# Nanobody substitutions against the sulfurtransferase FdhD

The target is FdhD, the formate dehydrogenase accessory sulfurtransferase from Vibrionaceae, possibly just one domain of it. The site is a largely hydrophobic stretch of strand with neighbouring helices and loops. All structures and changes in binding here come from computation, not experiment.

Target sequence: TFKLIGFINQHQLSGGAVLVTSRASFEMVQKVASAGVEILFAISSATKMAVDLAERLNVTLVGHCRHGRADAYSHSERIVGML

Starting nanobody, 126 residues: QVQLVESGGGLVQAGDSLRLSCAASGRTSSNYFMGWFRQALGKEREFVAVIHWTEPIPYYTDSVKGRFTISRDNAKNTVYLQMNSLKPEDTAVYYCARSAAFYVGRRGSEIFVDYWGQGTQVTVSS

Predicted complex (target, then binder):
């Protein structure tokens, strides 16, 4: 998980990224977007409502961020170069 | 409601060690980050160290790597910061922090902190 944070720092995103320890919820996507953050990583899954909101708010939402795995649910173009 | 209480601060000489403790009270058994920030006189509060409750890989600001160690005791809901080889530049009020989210970017890491302790002073004389 924190290896991914090191990667994010190296790529110097303009709005930054947030990592959460829980399932990505609608409310977390609202908070992330309101703060101008571009990417939300969740260790666990994301709710359907969270994915729908992230798409509408141009937030890259990535779930299942454990042990080298990551599933992009929206706006995956932001993370293509982070491989 | 969550309360964070720091302890272990004090006045020491350069080269000494201190261990800070942060005890969390209230209903605290869920997934979250716990960590430490510090604020020197006349400066902005800065990130020091963070550890996750279930993934025990810590993350540190560059200036403390190799000198400071963050650890946790889940049974006691307590986080520790072992500070070795202290320097005058480490003089600050140290704050315990808890958050469900950890921000990485150009702005300060404290944007998403949910709970702060009241702080404990660490003073390192030369």
């Amino acid at each position: 998980t924190f290896k991914l944070i090191g990667f994010i720092n190296q790529h110097q995103l303009s709005g930054g990224a947030v990592l959460v320890t829980s399932r990505a919820s609608f409310e977390m996507v609202q908070k992330v977007a309101s703060a101008g953050v571009e990417i939300l990583f969740a260790i666990s899954s994301a709710t359907k409502m969270a994915v729908d909101l992230a798409e509408r708010l141009n937030v890259t939402l990535v779930g299942h961020c454990r042990h080298g795995r990551a599933d992009a649910y929206s706006h995956s173009e932001r993370i293509v170069g982070m491989l | 409601q969550v309360q964070l209480v720091e302890s272990g601060g004090g006045l020491v000489q350069a080269g000494d060690s201190l261990r800070l403790s942060c005890a969390a009270s209230g209903r605290t058994s869920s997934n979250y980050f716990m960590g430490w920030f510090r604020q020197a006189l006349g400066k902005e509060r800065e990130f020091v160290a963070v550890i996750h409750w279930t993934e025990p890989i810590p993350y540190y600001t560059d200036s403390v790597k190799g000198r400071f160690t963050i650890s946790r005791d889940n049974a006691k809901n307590t986080v520790y910061l072992q500070m070795n080889s202290l320097k005058p530049e480490d003089t600050a009020v140290y704050y315990c922090a808890r958050s469900a989210a950890f921000y990485v970017g150009r702005r300060g890491s404290e944007i998403f902190v949910d709970y702060w302790g009241q702080g404990t002073q660490v003073t390192v004389s030369s």

Numbering runs sequentially along each chain and follows no antibody scheme. At the start, the binder's CDR3 lies along the target strand, with Phe102 and Val104 making backbone hydrogen bonds to target Leu19 and Ala17. Binder Phe33 (CDR1) and His52 (CDR2) rest against target Thr21. Each candidate is built from and compared with the baseline, the best design so far.

## 1. Ala101Tyr and Phe102His

With these neighbouring CDR3 substitutions, predicted affinity decreases. Ala101 only grazes target Val18, Leu19 and Val20, while Phe102 leans on target Ile5. The candidate cannot be placed reliably, so its new contacts are unknown and neither substitution can be blamed alone. The starting design remains the baseline.

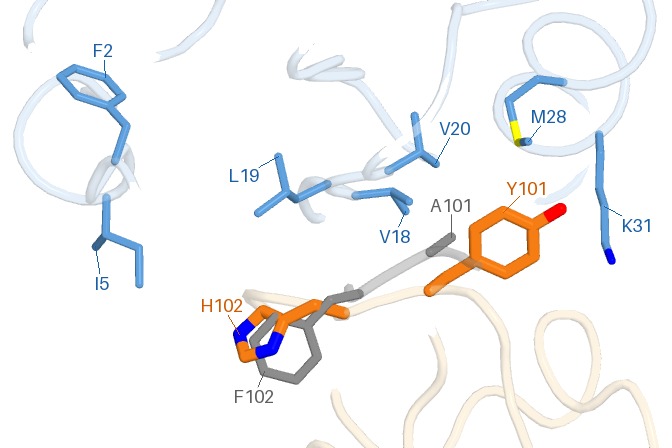
Ala101Tyr and Phe102His near target Ile5, Leu19 and Met28, with old side chains gray, new ones orange and target residues blue. Here and below, any dashes link polar atoms that lie close in one sampled model; a bond that most other predictions lack is treated as absent in the text.

## 2. Ala101Tyr and Arg106Pro

Ala101Tyr returns with Arg106Pro, also in CDR3, and computed binding goes up. Tyr101 lies against target Val18, Val20, Met28 and Lys31, plausibly covering greasy surface that alanine is too short to fill. Pro106 meets target Ser14, where arginine had no lasting contact, and may stiffen the loop. Binder Arg107 also gains a hydrogen bond to the backbone of target Ala35. Both substitutions enter the baseline, with their separate contributions unresolved.

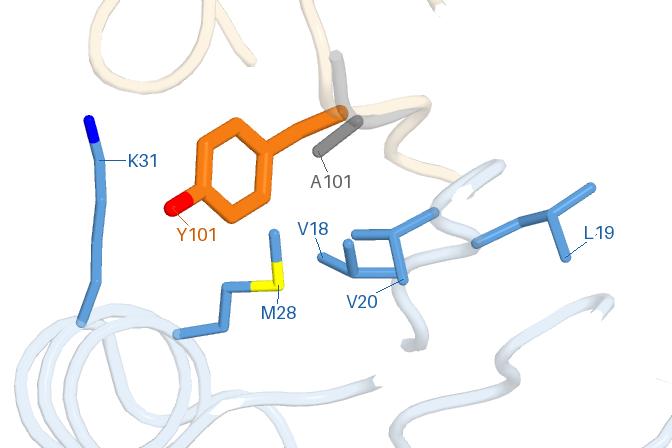
Ala101Tyr beside target Val18, Val20, Met28 and Lys31.

## 3. Phe102His

Tried alone, Phe102His makes the modelled interaction much weaker. The phenylalanine touches target Ile5 while its backbone pairs with target Leu19, and no dependable pose emerges with histidine. In this baseline, the smaller, more polar ring may be a poor partner for isoleucine. Phe102 stays.

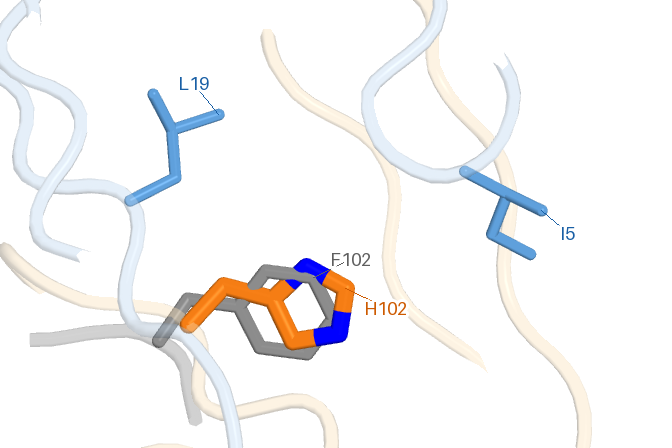
Phe102His with target Ile5 and Leu19.

## 4. Ala100Val and Phe102His

Combining these CDR3 substitutions has a strongly negative predicted effect. Ala100 sits just within reach of target Leu19, Val20 and Thr21, where a branched side chain might crowd the strand. The pose is uncertain, however, and His102 alone already produces a large drop, so valine's role is unclear. The baseline is unchanged.

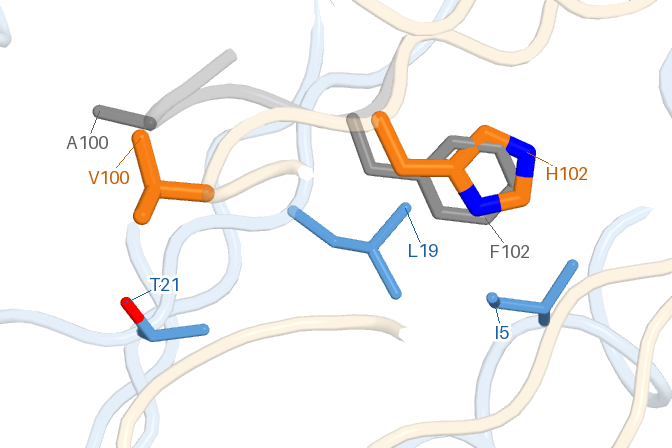
Ala100Val and Phe102His near target Ile5, Leu19 and Thr21.

## 5. Ile57Glu, Tyr101Phe and Val104Phe

With Ile57Glu in CDR2 and Tyr101Phe and Val104Phe in CDR3, predicted affinity is about the same. Phe101 covers the same target residues as tyrosine, suggesting that the ring matters more than the hydroxyl. Phe104 keeps the backbone bond to target Ala17 but trades target Ile8 for Ile5 and Asn9. Position 57 gives up target Thr1 for a light touch on Phe2 and Lys3, and binder Val50 now reaches target Phe2. Gains and losses may cancel, and nothing is carried forward.

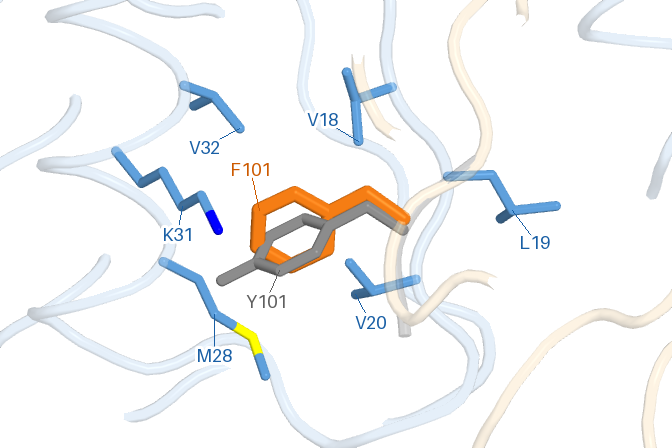
Tyr101Phe among target Val18, Val20, Met28 and Lys31.

## 6. Tyr59Arg and Ala100Val

Computed binding goes down sharply when Tyr59Arg in CDR2 accompanies Ala100Val. Tyr59 rests on target Ile5 and hydrogen-bonds to target Asn9, and the candidate has no trustworthy pose to show what replaces these contacts. Their loss could matter, as could crowding by Val100. The baseline holds.

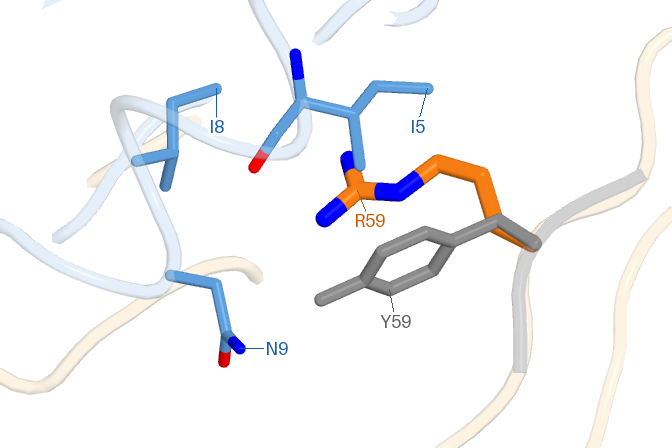
Tyr59Arg, overlaid on the baseline pose, near target Ile5, Ile8 and Asn9.

## 7. Tyr59Arg, Ala100Val and Phe102His

For these three together, the modelled interaction gets far weaker. Both aromatic partners of target Ile5 are replaced, extra bulk arrives beside the strand, and the binder's placement is unresolved. Every candidate with Val100 has fared badly, which makes it suspect, though it never appears alone. None of the three is kept.

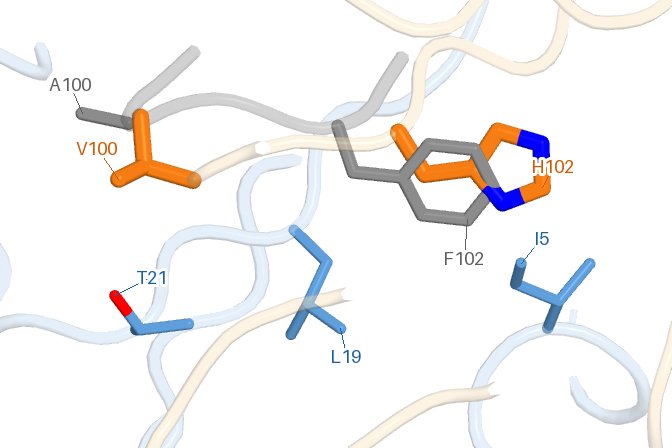
Ala100Val and Phe102His alongside target Ile5, Leu19 and Thr21.

## 8. Phe33Thr, Tyr101Asp and Tyr103Met

Phe33Thr in CDR1, with Tyr101Asp and Tyr103Met in CDR3, greatly decreases predicted affinity. In the baseline, Phe33 covers target Leu19 and Thr21. Tyr103 lies over target Gly16, Val18 and Val37 and hydrogen-bonds to the Gly15 backbone, which methionine's side chain cannot match. Aspartate at 101 would bring charge to a mostly nonpolar patch. With no credible pose, any of these could be responsible, and the baseline stands.

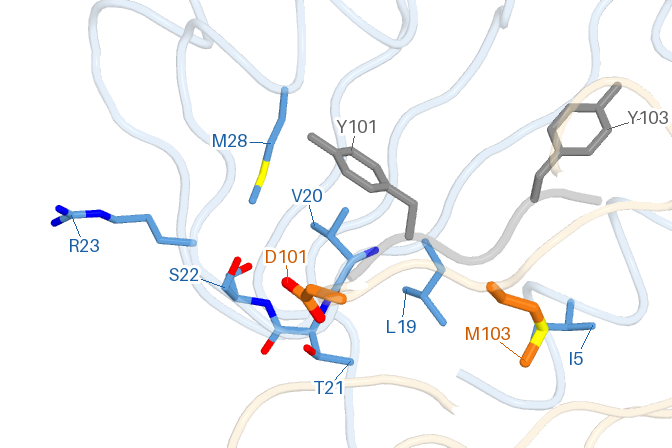
Tyr101Asp and Tyr103Met, overlaid on the baseline pose, near target Leu19, Val20 and Met28.

## 9. Tyr32Trp and Tyr101Arg

The predicted effect of Tyr32Trp in CDR1 plus Tyr101Arg is strongly negative. Tyr32 only brushes target Thr21, whereas Tyr101 is well seated. The new arrangement is uncertain, but arginine would put positive charge beside target Lys31 and Met28, and tryptophan's bulk may also interfere. Both are dropped.

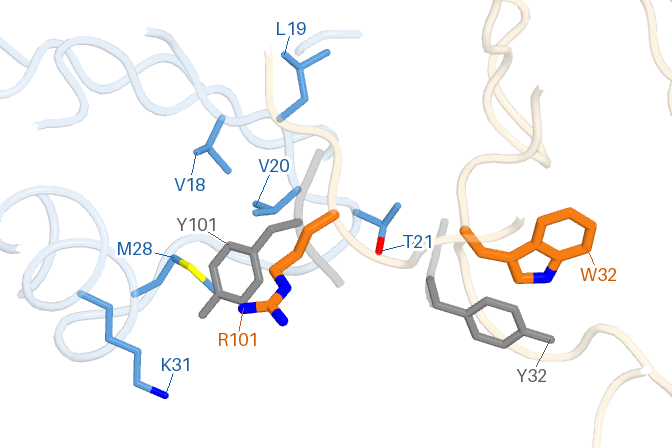
Tyr32Trp and Tyr101Arg near target Thr21, Met28 and Lys31.

## 10. Phe33His, His52Thr and Glu55His

Changing Phe33 to histidine, along with His52Thr and Glu55His in CDR2, makes computed binding go down steeply. The rings of Phe33 and His52 both contact target Thr21, and Glu55 lies at the fringe of target Arg66. No reliable pose is found. Smaller side chains around the threonine, or the loss of an acid near the arginine, could explain the drop. The baseline is retained.

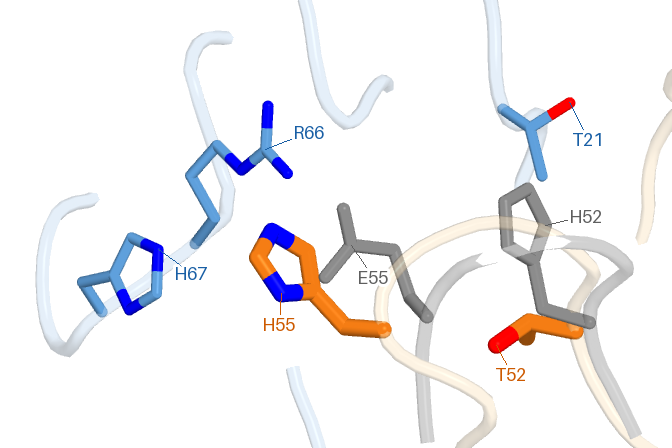
His52Thr and Glu55His, overlaid on the baseline pose, near target Thr21, Arg66 and His67.

## 11. Tyr59Arg, Phe102His and Ile111Lys

Tyr59Arg and Phe102His now come with Ile111Lys in CDR3, and predicted affinity increases. His102 keeps the backbone bond to target Leu19 and contacts target Phe2 in place of Ile5. Arg59 lacks tyrosine's hydrogen bond and only skims target Phe2, Ile5 and Asn9. Lys111 settles against target Ala35, which isoleucine merely grazed.

Compared with candidate 7, Lys111 is present and Val100 absent, and either difference could matter. The contacts do not fully explain the reversal, but the effect of His102 evidently depends on context. All three substitutions join the baseline.

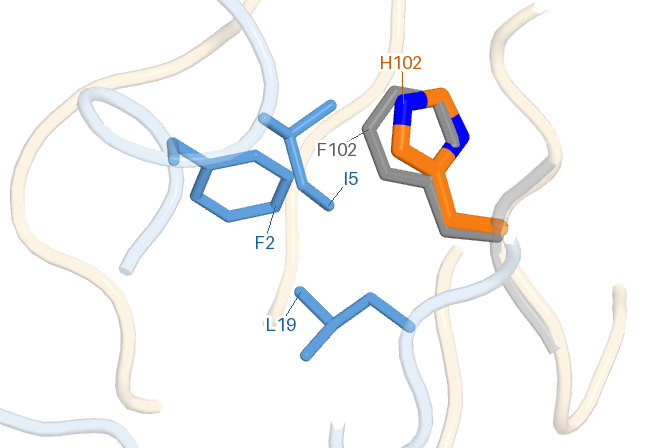
Phe102His with target Phe2, Ile5 and Leu19.

## 12. Phe112Gln

With Phe112Gln alone in CDR3, the modelled interaction gets much weaker. Phe112 nestles among target Val18, Lys31, Val32, Ala35 and Val37, and the glutamine variant has no convincing pose. A polar amide is probably a poor substitute for a ring in this hydrophobic hollow between strand and helix. Phe112 stays.

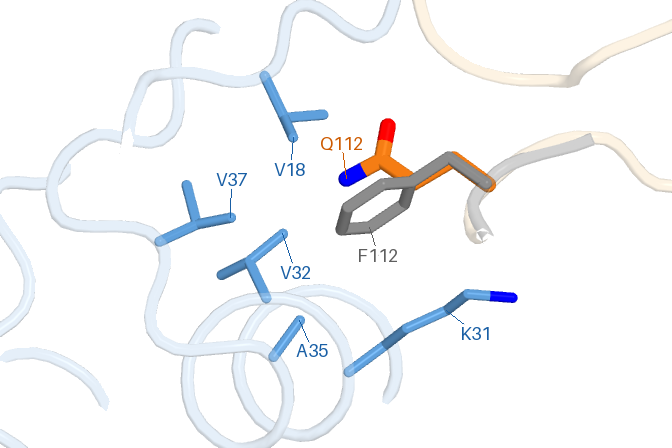
Phe112Gln, overlaid on the baseline pose, among target Val18, Lys31, Val32, Ala35 and Val37.

## 13. Phe33Leu, Val50Ile and Ile57Thr

Predicted affinity decreases greatly for Phe33Leu combined with Val50Ile and Ile57Thr in CDR2. Leu33 keeps none of phenylalanine's contacts with target Phe2, Leu19 and Thr21. Thr57 loses a faint touch on target Phe2, and position 50 has no stable contact either way. Binder His52 also loses its packing and hydrogen bond with target Thr21. The ring at 33 may help seat this whole side of the binder, though its effect is not isolated. The baseline is unchanged.

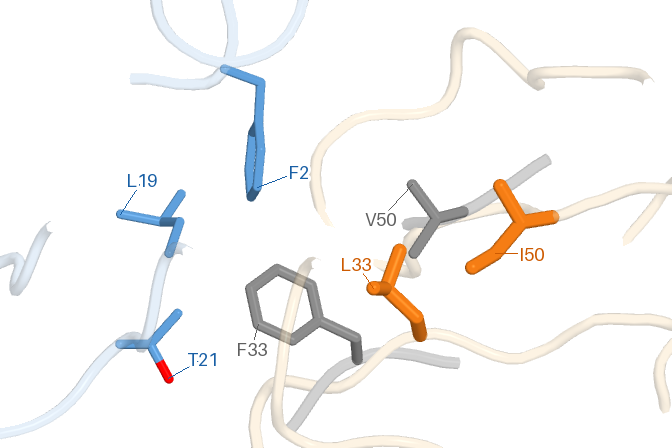
Phe33Leu and Val50Ile near target Phe2, Leu19 and Thr21.

## 14. Tyr101Phe and Pro106Thr

These two CDR3 substitutions have a large negative predicted effect. Pro106 lies against target Leu13 and Ser14 in the baseline, and the candidate's pose is undetermined. Since Phe101 kept its contacts in candidate 5, losing proline's rigidity is the likelier cause, although the background has since changed. Neither is adopted.

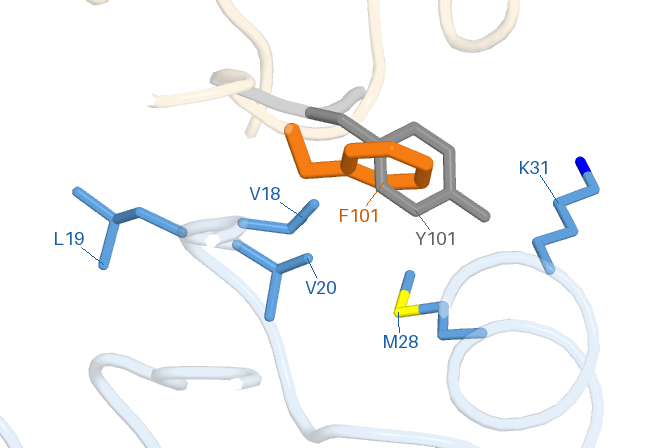
Tyr101Phe near target Val18, Val20, Met28 and Lys31.

## 15. Tyr101Ile and Phe112Asn

Computed binding goes far down with Tyr101Ile and Phe112Asn. Both original CDR3 rings contact target Val18 and Lys31, and without them the binder cannot be positioned with confidence. Polar asparagine echoes the glutamine in candidate 12 and might account for the loss by itself, so little is learned about isoleucine. Both rings remain.

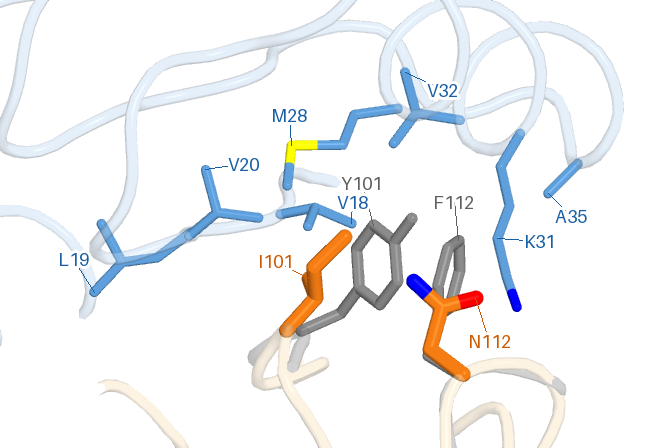
Tyr101Ile and Phe112Asn, overlaid on the baseline pose, near target Val18, Met28, Lys31 and Ala35.

## 16. Tyr32Pro

Tyr32Pro, alone in CDR1, makes the modelled interaction stronger. Tyrosine has no persistent target contact in this baseline, and proline only grazes target Thr21. So light a contact hardly explains the gain; proline may instead steady the loop next to binder Phe33. Pro32 is carried forward.

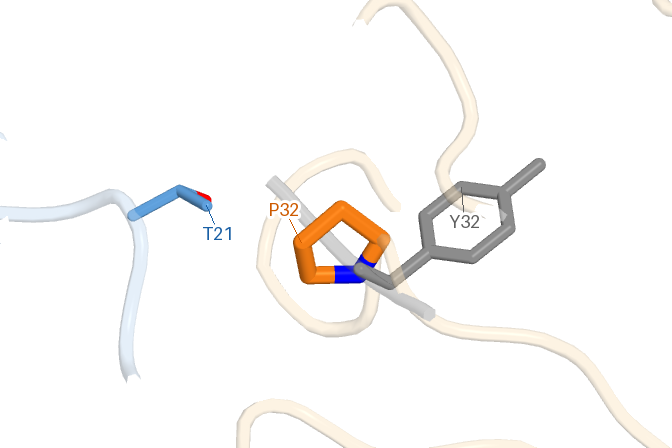
Tyr32Pro beside target Thr21.

## 17. Pro58Ile and Gly108Ser

For Pro58Ile in CDR2 with Gly108Ser in CDR3, the predicted effect is positive. Ile58 comes just within reach of target Phe2, where proline had no regular contact, while position 108 has none before or after. Binder Phe33 loses its contact with target Phe2. These contacts do not explain the improvement, which may reflect loop shape. Both substitutions are kept.

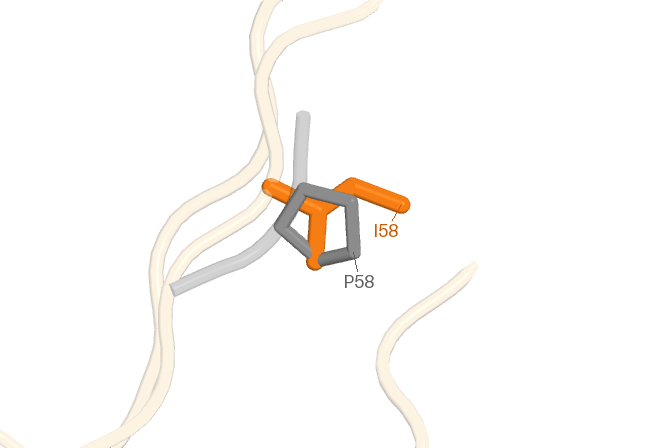
Pro58Ile, with no target residue close enough to be drawn.

## The final design

Candidate 17 is the best overall, with a confidently modelled interface and far stronger predicted binding than the start. It carries Tyr32Pro, Pro58Ile, Tyr59Arg, Ala101Tyr, Phe102His, Arg106Pro, Gly108Ser and Ile111Lys.

Final sequence: QVQLVESGGGLVQAGDSLRLSCAASGRTSSNPFMGWFRQALGKEREFVAVIHWTEPIIRYTDSVKGRFTISRDNAKNTVYLQMNSLKPEDTAVYYCARSAYHYVGPRSSEKFVDYWGQGTQVTVSS

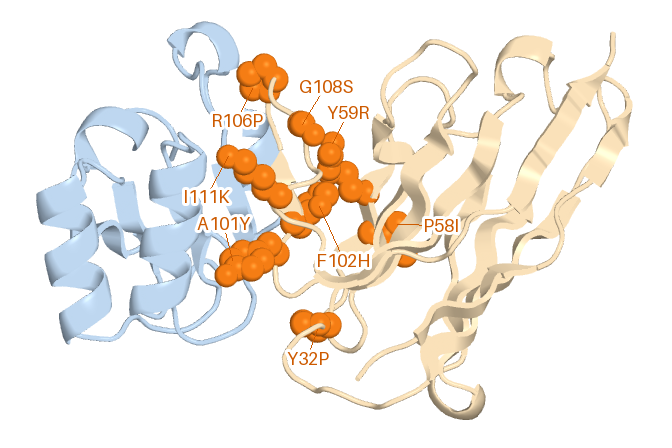
The final complex, with the target pale blue, the binder pale orange and side chains that differ from the start as orange spheres.

## What this target wants from a binder

The predictions favor a CDR3 that pairs with the target strand, through backbone bonds from binder positions 102 and 104 to target Leu19 and Ala17. Different side chains can preserve these bonds, though histidine at 102 is favored only in a candidate that also has Arg59 and Lys111.

Aromatic rings cover the adjoining hydrophobic surface. The models favor tyrosine, or perhaps phenylalanine, at 101 against target Val20 and Met28. They also keep Tyr103 over target Val37, hydrogen-bonded to the Gly15 backbone, and Phe112 in the hollow by target Val18, Val32 and Ala35.

Around this core, binder Phe33 and His52 hold target Thr21, Glu55 forms a salt bridge with target Arg66, and Arg107 hydrogen-bonds to the backbone of target Ser14 and Ala35. Proline is favored at binder position 32 and probably at 106.

The clearest thing to avoid is a polar replacement for Phe112. Charge at 101, valine at 100 and loss of Phe33 also accompany weaker predicted binding, though each appears only in combination with other substitutions.